Nanobody variants against a Vibrionales antibiotic biosynthesis monooxygenase

The nanobody covered a mostly helical surface of its target, an antibiotic biosynthesis monooxygenase from Vibrionales, and reached a neighbouring strand with its CDR3. Binding was never measured, and every structure and effect described here came from computational prediction.

Target sequence: MDNSIFVTAELKIKDGIDREQAIKEIEQFCLDMQSEDGCLQATASYDSEDLQRVILWERYQNEAAIQAHFVMPHTQAFIEHGFADLVQAFKTQCQSQSQSQSQSQSQSQSQSAHKEGTAA

Starting nanobody sequence: ELQLVESGGGLVQAGGSLTVSCAASGFIIGSSSSGWSRQAPGKERELVAAISEEGILYYADTVKGRFTISRDNAKNTLYLQMNSLKPEDTAMYYCAKATYSRRSLKVYWGQGTQVTVSG

A model of the two together, with the target as the first chain:
Amino acid sequence: MDNSIFVTAELKIKDGIDREQAIKEIEQFCLDMQSEDGCLQATASYDSEDLQRVILWERYQNEAAIQAHFVMPHTQAFIEHGFADLVQAFKTQCQSQSQSQSQSQSQSQSQSAHKEGTAA
Amino acid sequence: ELQLVESGGGLVQAGGSLTVSCAASGFIIGSSSSGWSRQAPGKERELVAAISEEGILYYADTVKGRFTISRDNAKNTLYLQMNSLKPEDTAMYYCAKATYSRRSLKVYWGQGTQVTVSG
């Protein structure tokens, strides 16, 4: 069974920021995330219609890996550089692993059934 | 207002022990992930240890078995107990806390406390 945890984040590159520079920072951030011990996937994809929209596709071995990610220096540096805003993020798991254990641990993701939280 | 204040740094001999503390005000230290990072001269800042809201622990490979992170919710304080210290552990040590919601992630740092390990 796949017990990994998926994090999907929508970012918006800020108005007035050079897009090529923002992409460079985002790609470096993905490489930095891939170096984290418990990070299984970190990939950015770029919307073909809204050039400011970026989706981060992340996967972590367990909750501890996610918590470590939030306090990594490269995560903090990325936030401080301020090239993009977080629009929304979702923490999800494969259905087969949620029946007995992960459901009780999904308090922070209880709003994952929330259809749309478009802000920005 | 949110503050993190580190203390307890100092000079210690190789092989010795030291505990650094991080006092939090304006929020509850155990309400989300918090941890310790360090930065040696000429090096990038690195995460040393972290503890989740639920008490799940992370340690960098370079400190496993020597360092212990803990928190005291009653004192609203995060600790890093450092044993078997090496000159390579010399660095400025920073406490960090992430506060996040579905639409916001913000991280707070303290000013840091210097740990110097002499051989």
């Amino acid at each position: 069974m796949d017990n990994s945890i998926f994090v999907t984040a929508e970012l918006k590159i800020k108005d007035g920021i050079d897009r090529e520079q923002a992409i460079k920072e985002i790609e470096q951030f993905c490489l930095d995330m891939q170096s984290e011990d418990g990070c299984l996937q970190a990939t950015a994809s770029y919307d073909s219609e809204d050039l400011q929209r970026v989706i981060l596709w992340e996967r972590y071995q367990n909750e501890a890996a996610i918590q470590a990610h939030f306090v990594m220096p490269h995560t903090q540096a990325f936030i401080e550089h301020g090239f993009a805003d977080l629009v929304q993020a979702f923490k999800t798991q494969c259905q087969s692993q949620s029946q007995s254990q992960s459901q009780s641990q999904s308090q922070s993701q209880s709003q994952s059934a929330h259809k749309e939280g478009t802000a920005a | 207002e949110l503050q993190l204040v580190e203390s307890g740094g100092g000079l210690v001999q190789a092989g010795g022990s030291l505990t650094v503390s991080c006092a939090a005000s304006g929020f509850i230290i155990g309400s989300s992930s918090s941890g310790w990072s360090r930065q040696a001269p000429g090096k990038e800042r690195e995460l040393v240890a972290a503890i989740s809201e639920e008490g799940i622990l992370y340690y960098a490979d370079t400190v496993k078995g020597r360092f212990t992170i803990s928190r005291d919710n009653a004192k609203n304080t995060l600790y890093l107990q450092m044993n078997s210290l090496k000159p390579e552990d010399t660095a400025m040590y920073y406490c960090a806390k992430a506060t996040y919601s579905r639409r916001s992630l913000k991280v707070y740092w303290g000013q840091g406390t210097q740990v110097t390990v002499s051989g």

Numbering ran sequentially along each chain, without an antibody scheme. At the start, the nanobody's CDR1 and CDR2 met target Glu63, Ala64, Gln67 and Ala68, while its framework lay against Ala68, Val71, Met72, Pro73 and Gln76. CDR3 stretched from target Gln67, Phe70, Gln76 and Ile79 to Ala89 and Phe90. Each variant was compared with the parent sequence, meaning the best design up to that point.

1. S34T with V107T had a neutral predicted effect and was not kept. In the parent sequence, CDR1 Ser34 grazed target Val71, and CDR3 Val107 rested on target Gln76. The variant could not be placed reliably on the target, so its contacts offered no explanation.

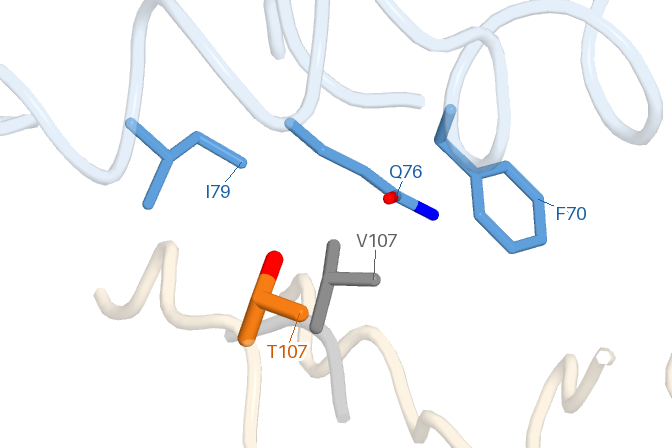
V107T near target Phe70, Gln76 and Ile79, with the old side chain in gray, the new one in orange and target residues in blue. The close-ups each come from a single predicted structure, whose polar contacts are dashed; a bond that most other predictions lack is treated as absent in the text.

2. For S33I with Y100Q, the predicted effect was negative. CDR1 Ser33 had hydrogen-bonded to the backbone of target Gln67, while CDR3 Tyr100 had bonded to Gln67 and leaned on target Phe70. The new arrangement was uncertain. Losing the aromatic ring may have hurt, but the two edits could not be separated.

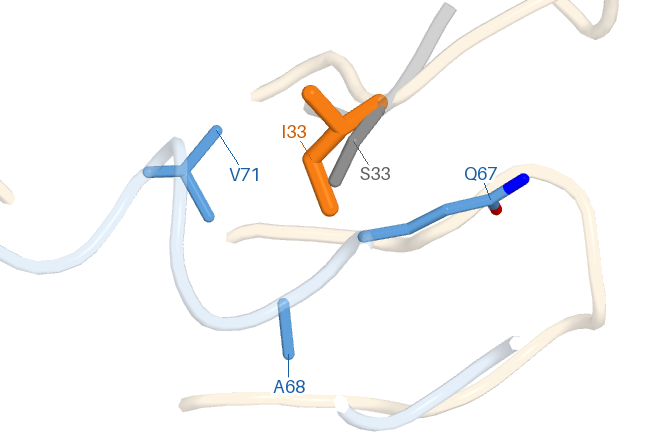
S33I beside target Gln67, Ala68 and Val71.

3. S104V came out negative in the prediction. CDR3 Ser104 had only brushed target Leu86, and the valine variant had no dependable placement. So faint a contact did not account for the loss.

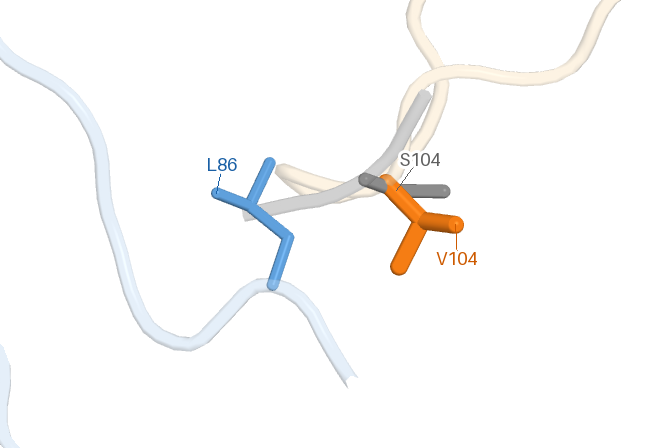
S104V near target Leu86, with the variant overlaid on the parent's pose.

4. S33R had a negative predicted effect. The small binder serine had sat against target Gln67, close enough to bond to its backbone. Arginine was probably too long for that space, although the resulting complex was too uncertain to confirm this.

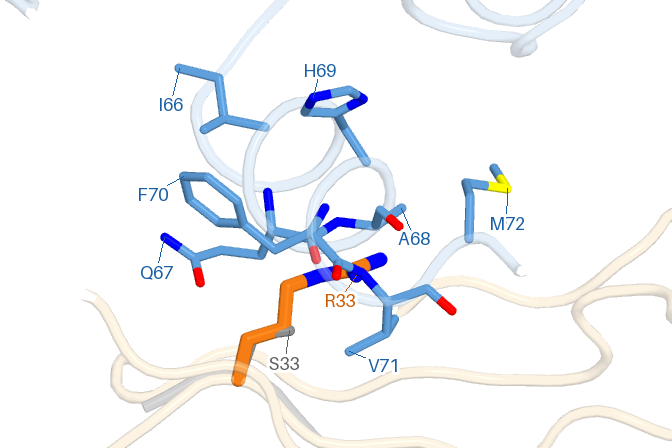
S33R overlaid on the parent's pose, with target residues Ile66 through Met72.

5. The predicted effect of S33V was strongly positive, and this variant became the parent sequence. Binder Val33 gave up the backbone hydrogen bond but stayed against target Gln67 and added contacts with Phe70 and Val71. A compact nonpolar side chain appeared to suit this hydrophobic patch better than a hydroxyl. The larger isoleucine had been tried only alongside Y100Q, so its fit remained unknown.

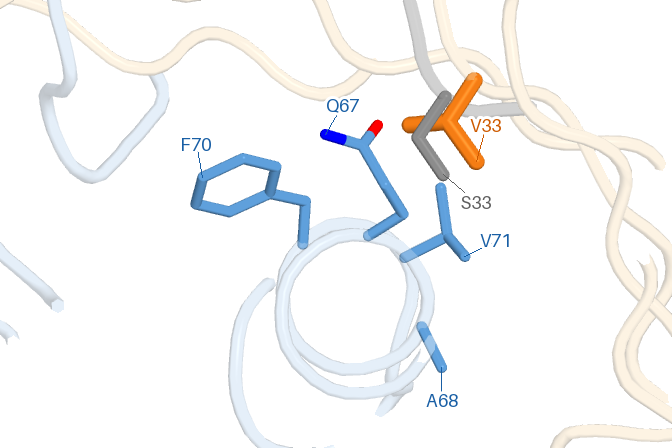
S33V among target Gln67, Ala68, Phe70 and Val71.

6. Together, E54Y and R103N had a strongly negative predicted effect. CDR2 Glu54 had made no lasting contact with the target, whereas CDR3 Arg103 had hydrogen-bonded to the backbone of target Val87. The shorter asparagine may have failed to reach that strand, but the variant's position was unresolved and either edit could have been responsible.

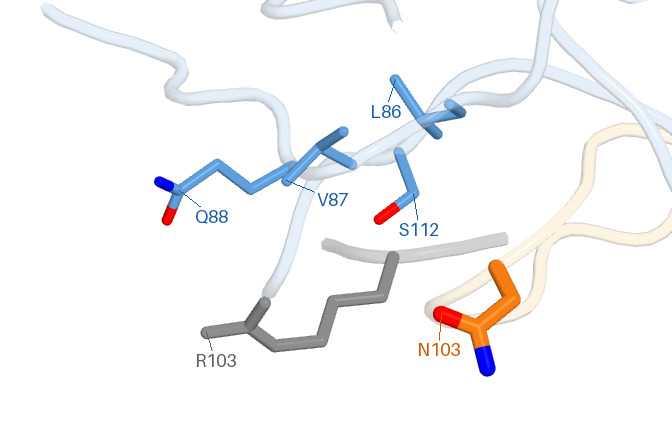
R103N overlaid on the parent's pose, near target Leu86, Val87, Gln88 and Ser112.

7. For E54Q alone, the predicted effect was strongly negative. The edit removed a charge from binder Glu54 while roughly keeping its shape, and no trustworthy complex emerged. Since the glutamate had no consistent partner on the target, contacts did not explain this result.

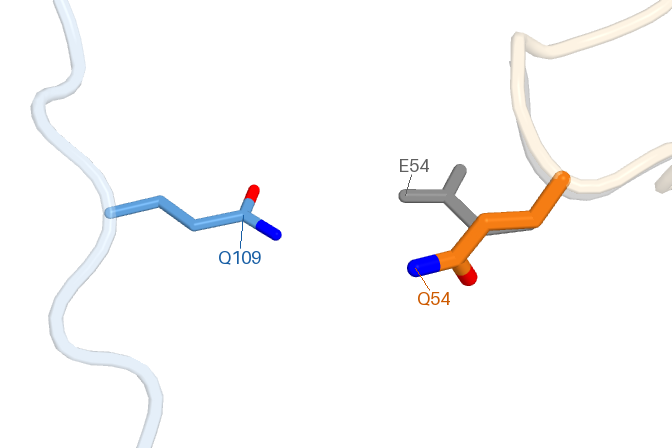
E54Q overlaid on the parent's pose, with target Gln109.

8. Y100Q with K106E gave a strongly negative predicted effect. Binder Tyr100 had engaged target Gln67 and Phe70, while CDR3 Lys106 had no regular contact, and the variant's placement was unreliable. Both variants carrying Y100Q fell behind, which suggested a role for the ring, though the charge reversal could also have mattered here.

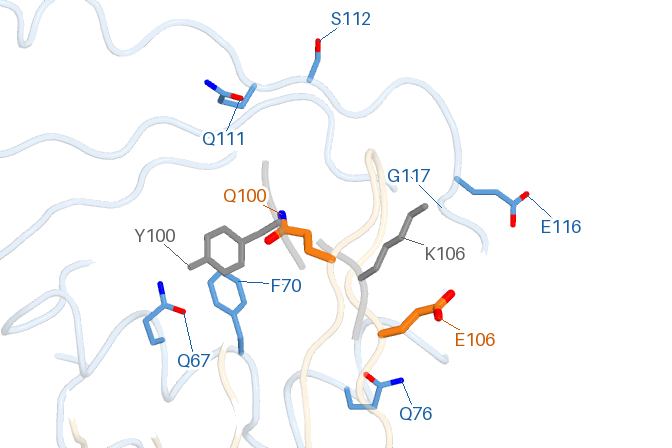
Y100Q and K106E with target Gln67, Phe70, Gln76, Gln111, Ser112, Glu116 and Gly117.

9. The prediction for R102S with K106S was strongly negative. CDR3 Arg102 had formed a backbone-to-backbone hydrogen bond with target Ala89 and lain against Phe90 and Ser110, while binder Lys106 had no settled partner. The new contacts could not be read with confidence. Serine could in principle make the same backbone bond, so lost side-chain packing or positive charge seemed a likelier cause.

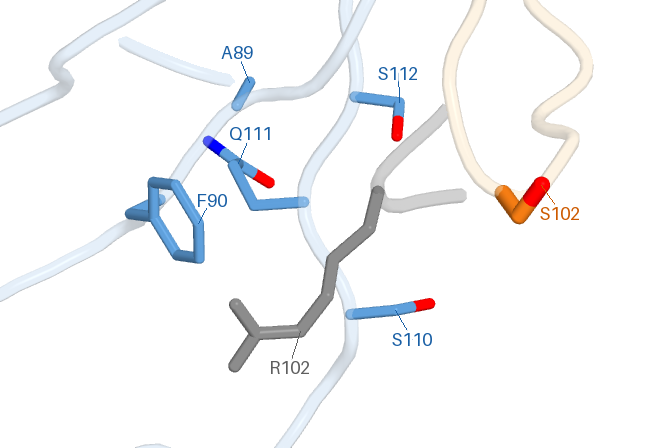
R102S overlaid on the parent's pose, near target Ala89, Phe90, Ser110, Gln111 and Ser112.

10. V107S had a positive predicted effect and was carried forward. Binder Ser107 touched target Gln76, as valine had. Nearby, framework Trp109 gained contact with target Glu80 and lost both its contact with Pro73 and its hydrogen bond to Gln76. The smaller side chain may have let the tryptophan settle differently along the helix.

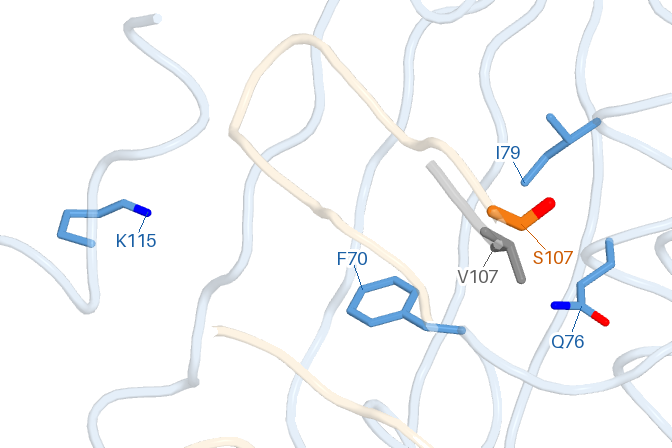
V107S with target Phe70, Gln76, Ile79 and Lys115.

11. Combining V33N and R102I produced a strongly negative predicted effect. Binder Val33 had covered target Gln67, Phe70 and Val71, and binder Arg102 had paired its backbone with target Ala89. No reliable arrangement followed. A polar amide on the hydrophobic patch and a branched residue at the strand were both plausible liabilities, and neither was isolated.

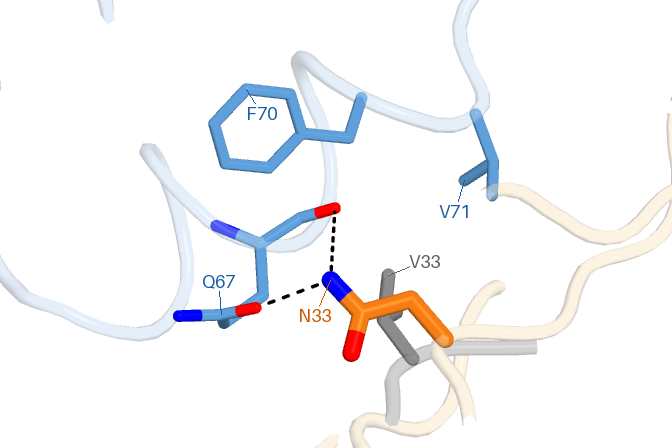
V33N beside target Gln67, Phe70 and Val71.

12. L57I was neutral in the prediction, leaving the parent sequence unchanged. Leucine and isoleucine at this CDR2 position each only skimmed target Ala64. The nanobody's pose shifted, with no evident benefit or cost.

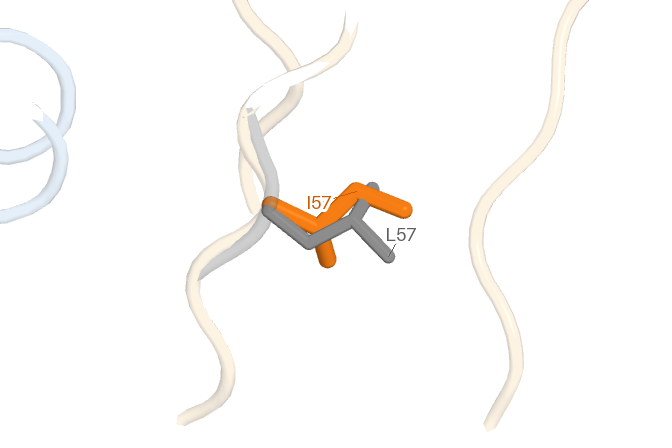
L57I with the old binder overlaid on the new pose and no target residue near enough to draw.

13. E53D with S107A had a positive predicted effect, and both edits entered the parent sequence. Neither acidic residue at CDR2 position 53 held a steady contact. Binder Ala107 kept serine's contact with target Gln76 and added Ile79. A methyl group against that nonpolar side chain was a reasonable explanation, but a contribution from E53D could not be excluded.

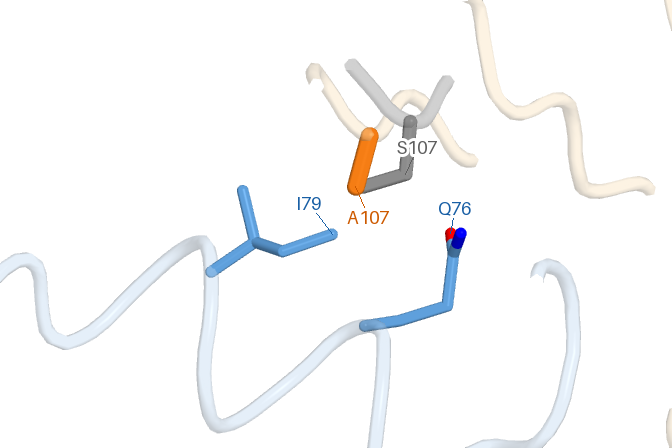
S107A beside target Gln76 and Ile79.

14. L57I, repeated on the updated parent sequence, had no appreciable predicted effect and was not kept. Binder residue 57 remained at the fringe of target Ala64. Elsewhere, binder Arg103 gained a hydrogen bond to the backbone of target Val87, without any overall gain.

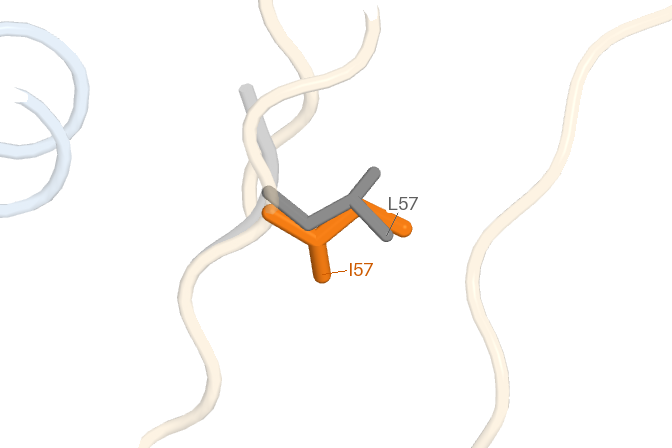
L57I, with no target residue close enough to be shown.

15. With S104F, the predicted effect was neutral, and serine was retained. Despite its size, binder Phe104 made only the same glancing contact with target Leu86. The ring apparently found little extra surface to cover.

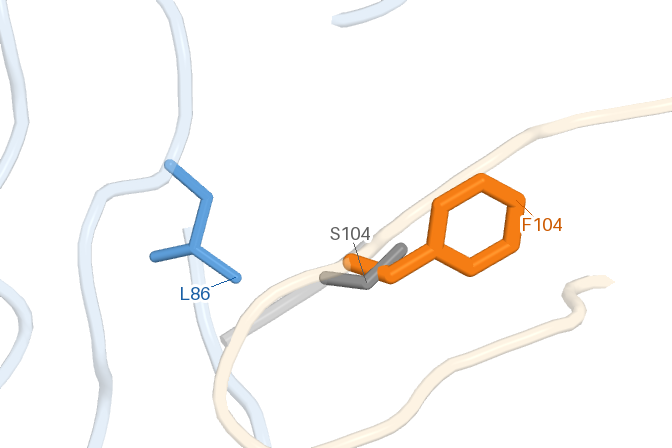
S104F near target Leu86.

16. R103L had a negative predicted effect. Binder Arg103 had lightly touched target Leu86, Val87 and Gln88, whereas leucine brushed only Val87. The backbone hydrogen bond between binder Arg102 and target Ala89 also disappeared, suggesting that Arg103 helped hold the loop along the strand.

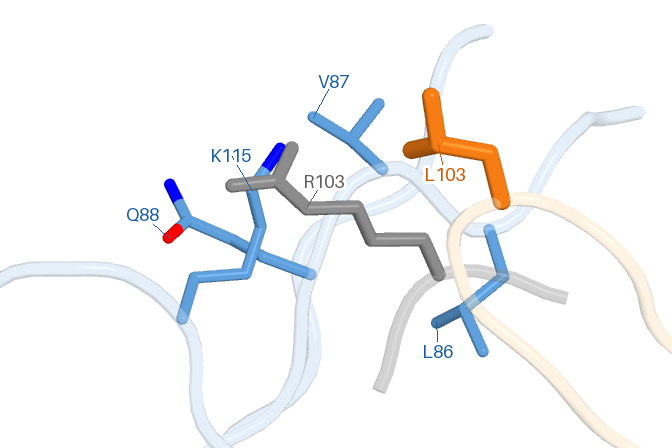
R103L with target Leu86, Val87, Gln88 and Lys115.

17. The predicted effect of A107V was strongly negative. Binder Val107 kept alanine's contact with target Gln76 but lost Ile79. Binder Trp109 regained its hydrogen bond to Gln76 and left target Glu80, partly reversing the change seen in variant 10. Valine seemed too bulky for the closer fit, and the restored bond did not compensate.

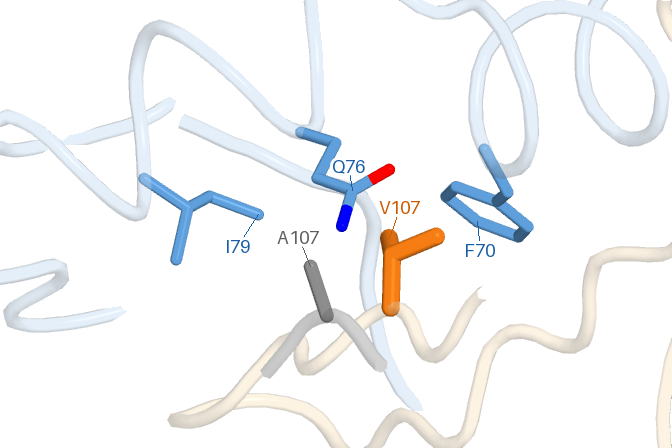
A107V beside target Phe70, Gln76 and Ile79.

The best design overall was variant 13, which differed from the start by S33V, E53D and V107A. Their combined predicted effect was strongly positive, although confidence in the modelled interface was only moderate.

Final nanobody sequence: ELQLVESGGGLVQAGGSLTVSCAASGFIIGSSVSGWSRQAPGKERELVAAISDEGILYYADTVKGRFTISRDNAKNTLYLQMNSLKPEDTAMYYCAKATYSRRSLKAYWGQGTQVTVSG

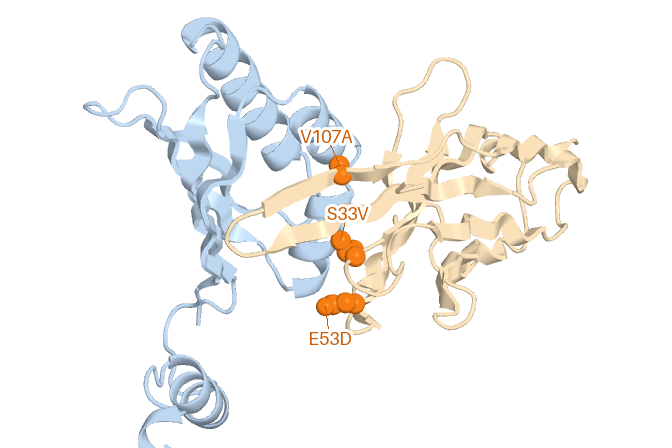
The whole final complex, with the target in pale blue, the binder in pale orange and the side chains that differ from the start as orange spheres.

The predictions favored compact nonpolar side chains against the target's helices: valine at binder position 33, facing target Phe70 and Val71, and alanine at 107, facing Gln76 and Ile79. Serine also outperformed valine at 107, so small size appeared to matter there. Binder Ala98, Tyr100 and Leu105 completed the cover around target Phe70, with Tyr100 also bonding to Gln67. Framework Arg45, Leu47 and Trp109 and CDR2 Ser52, Ile56 and Tyr58 supplied further contacts but were never varied. At the target's strand, the favored design kept binder Arg102 and Arg103 and the backbone bond to target Ala89.

Among single binder edits, the predictions disfavored arginine at 33, glutamine at 54, leucine at 103 and valine at 104 or 107. Replacing Tyr100 or Arg102 also looked risky, though only from paired edits, while isoleucine at 57 and phenylalanine at 104 offered nothing. At both 33 and 107, a well-fitting side chain was favored even at the cost of an interface hydrogen bond.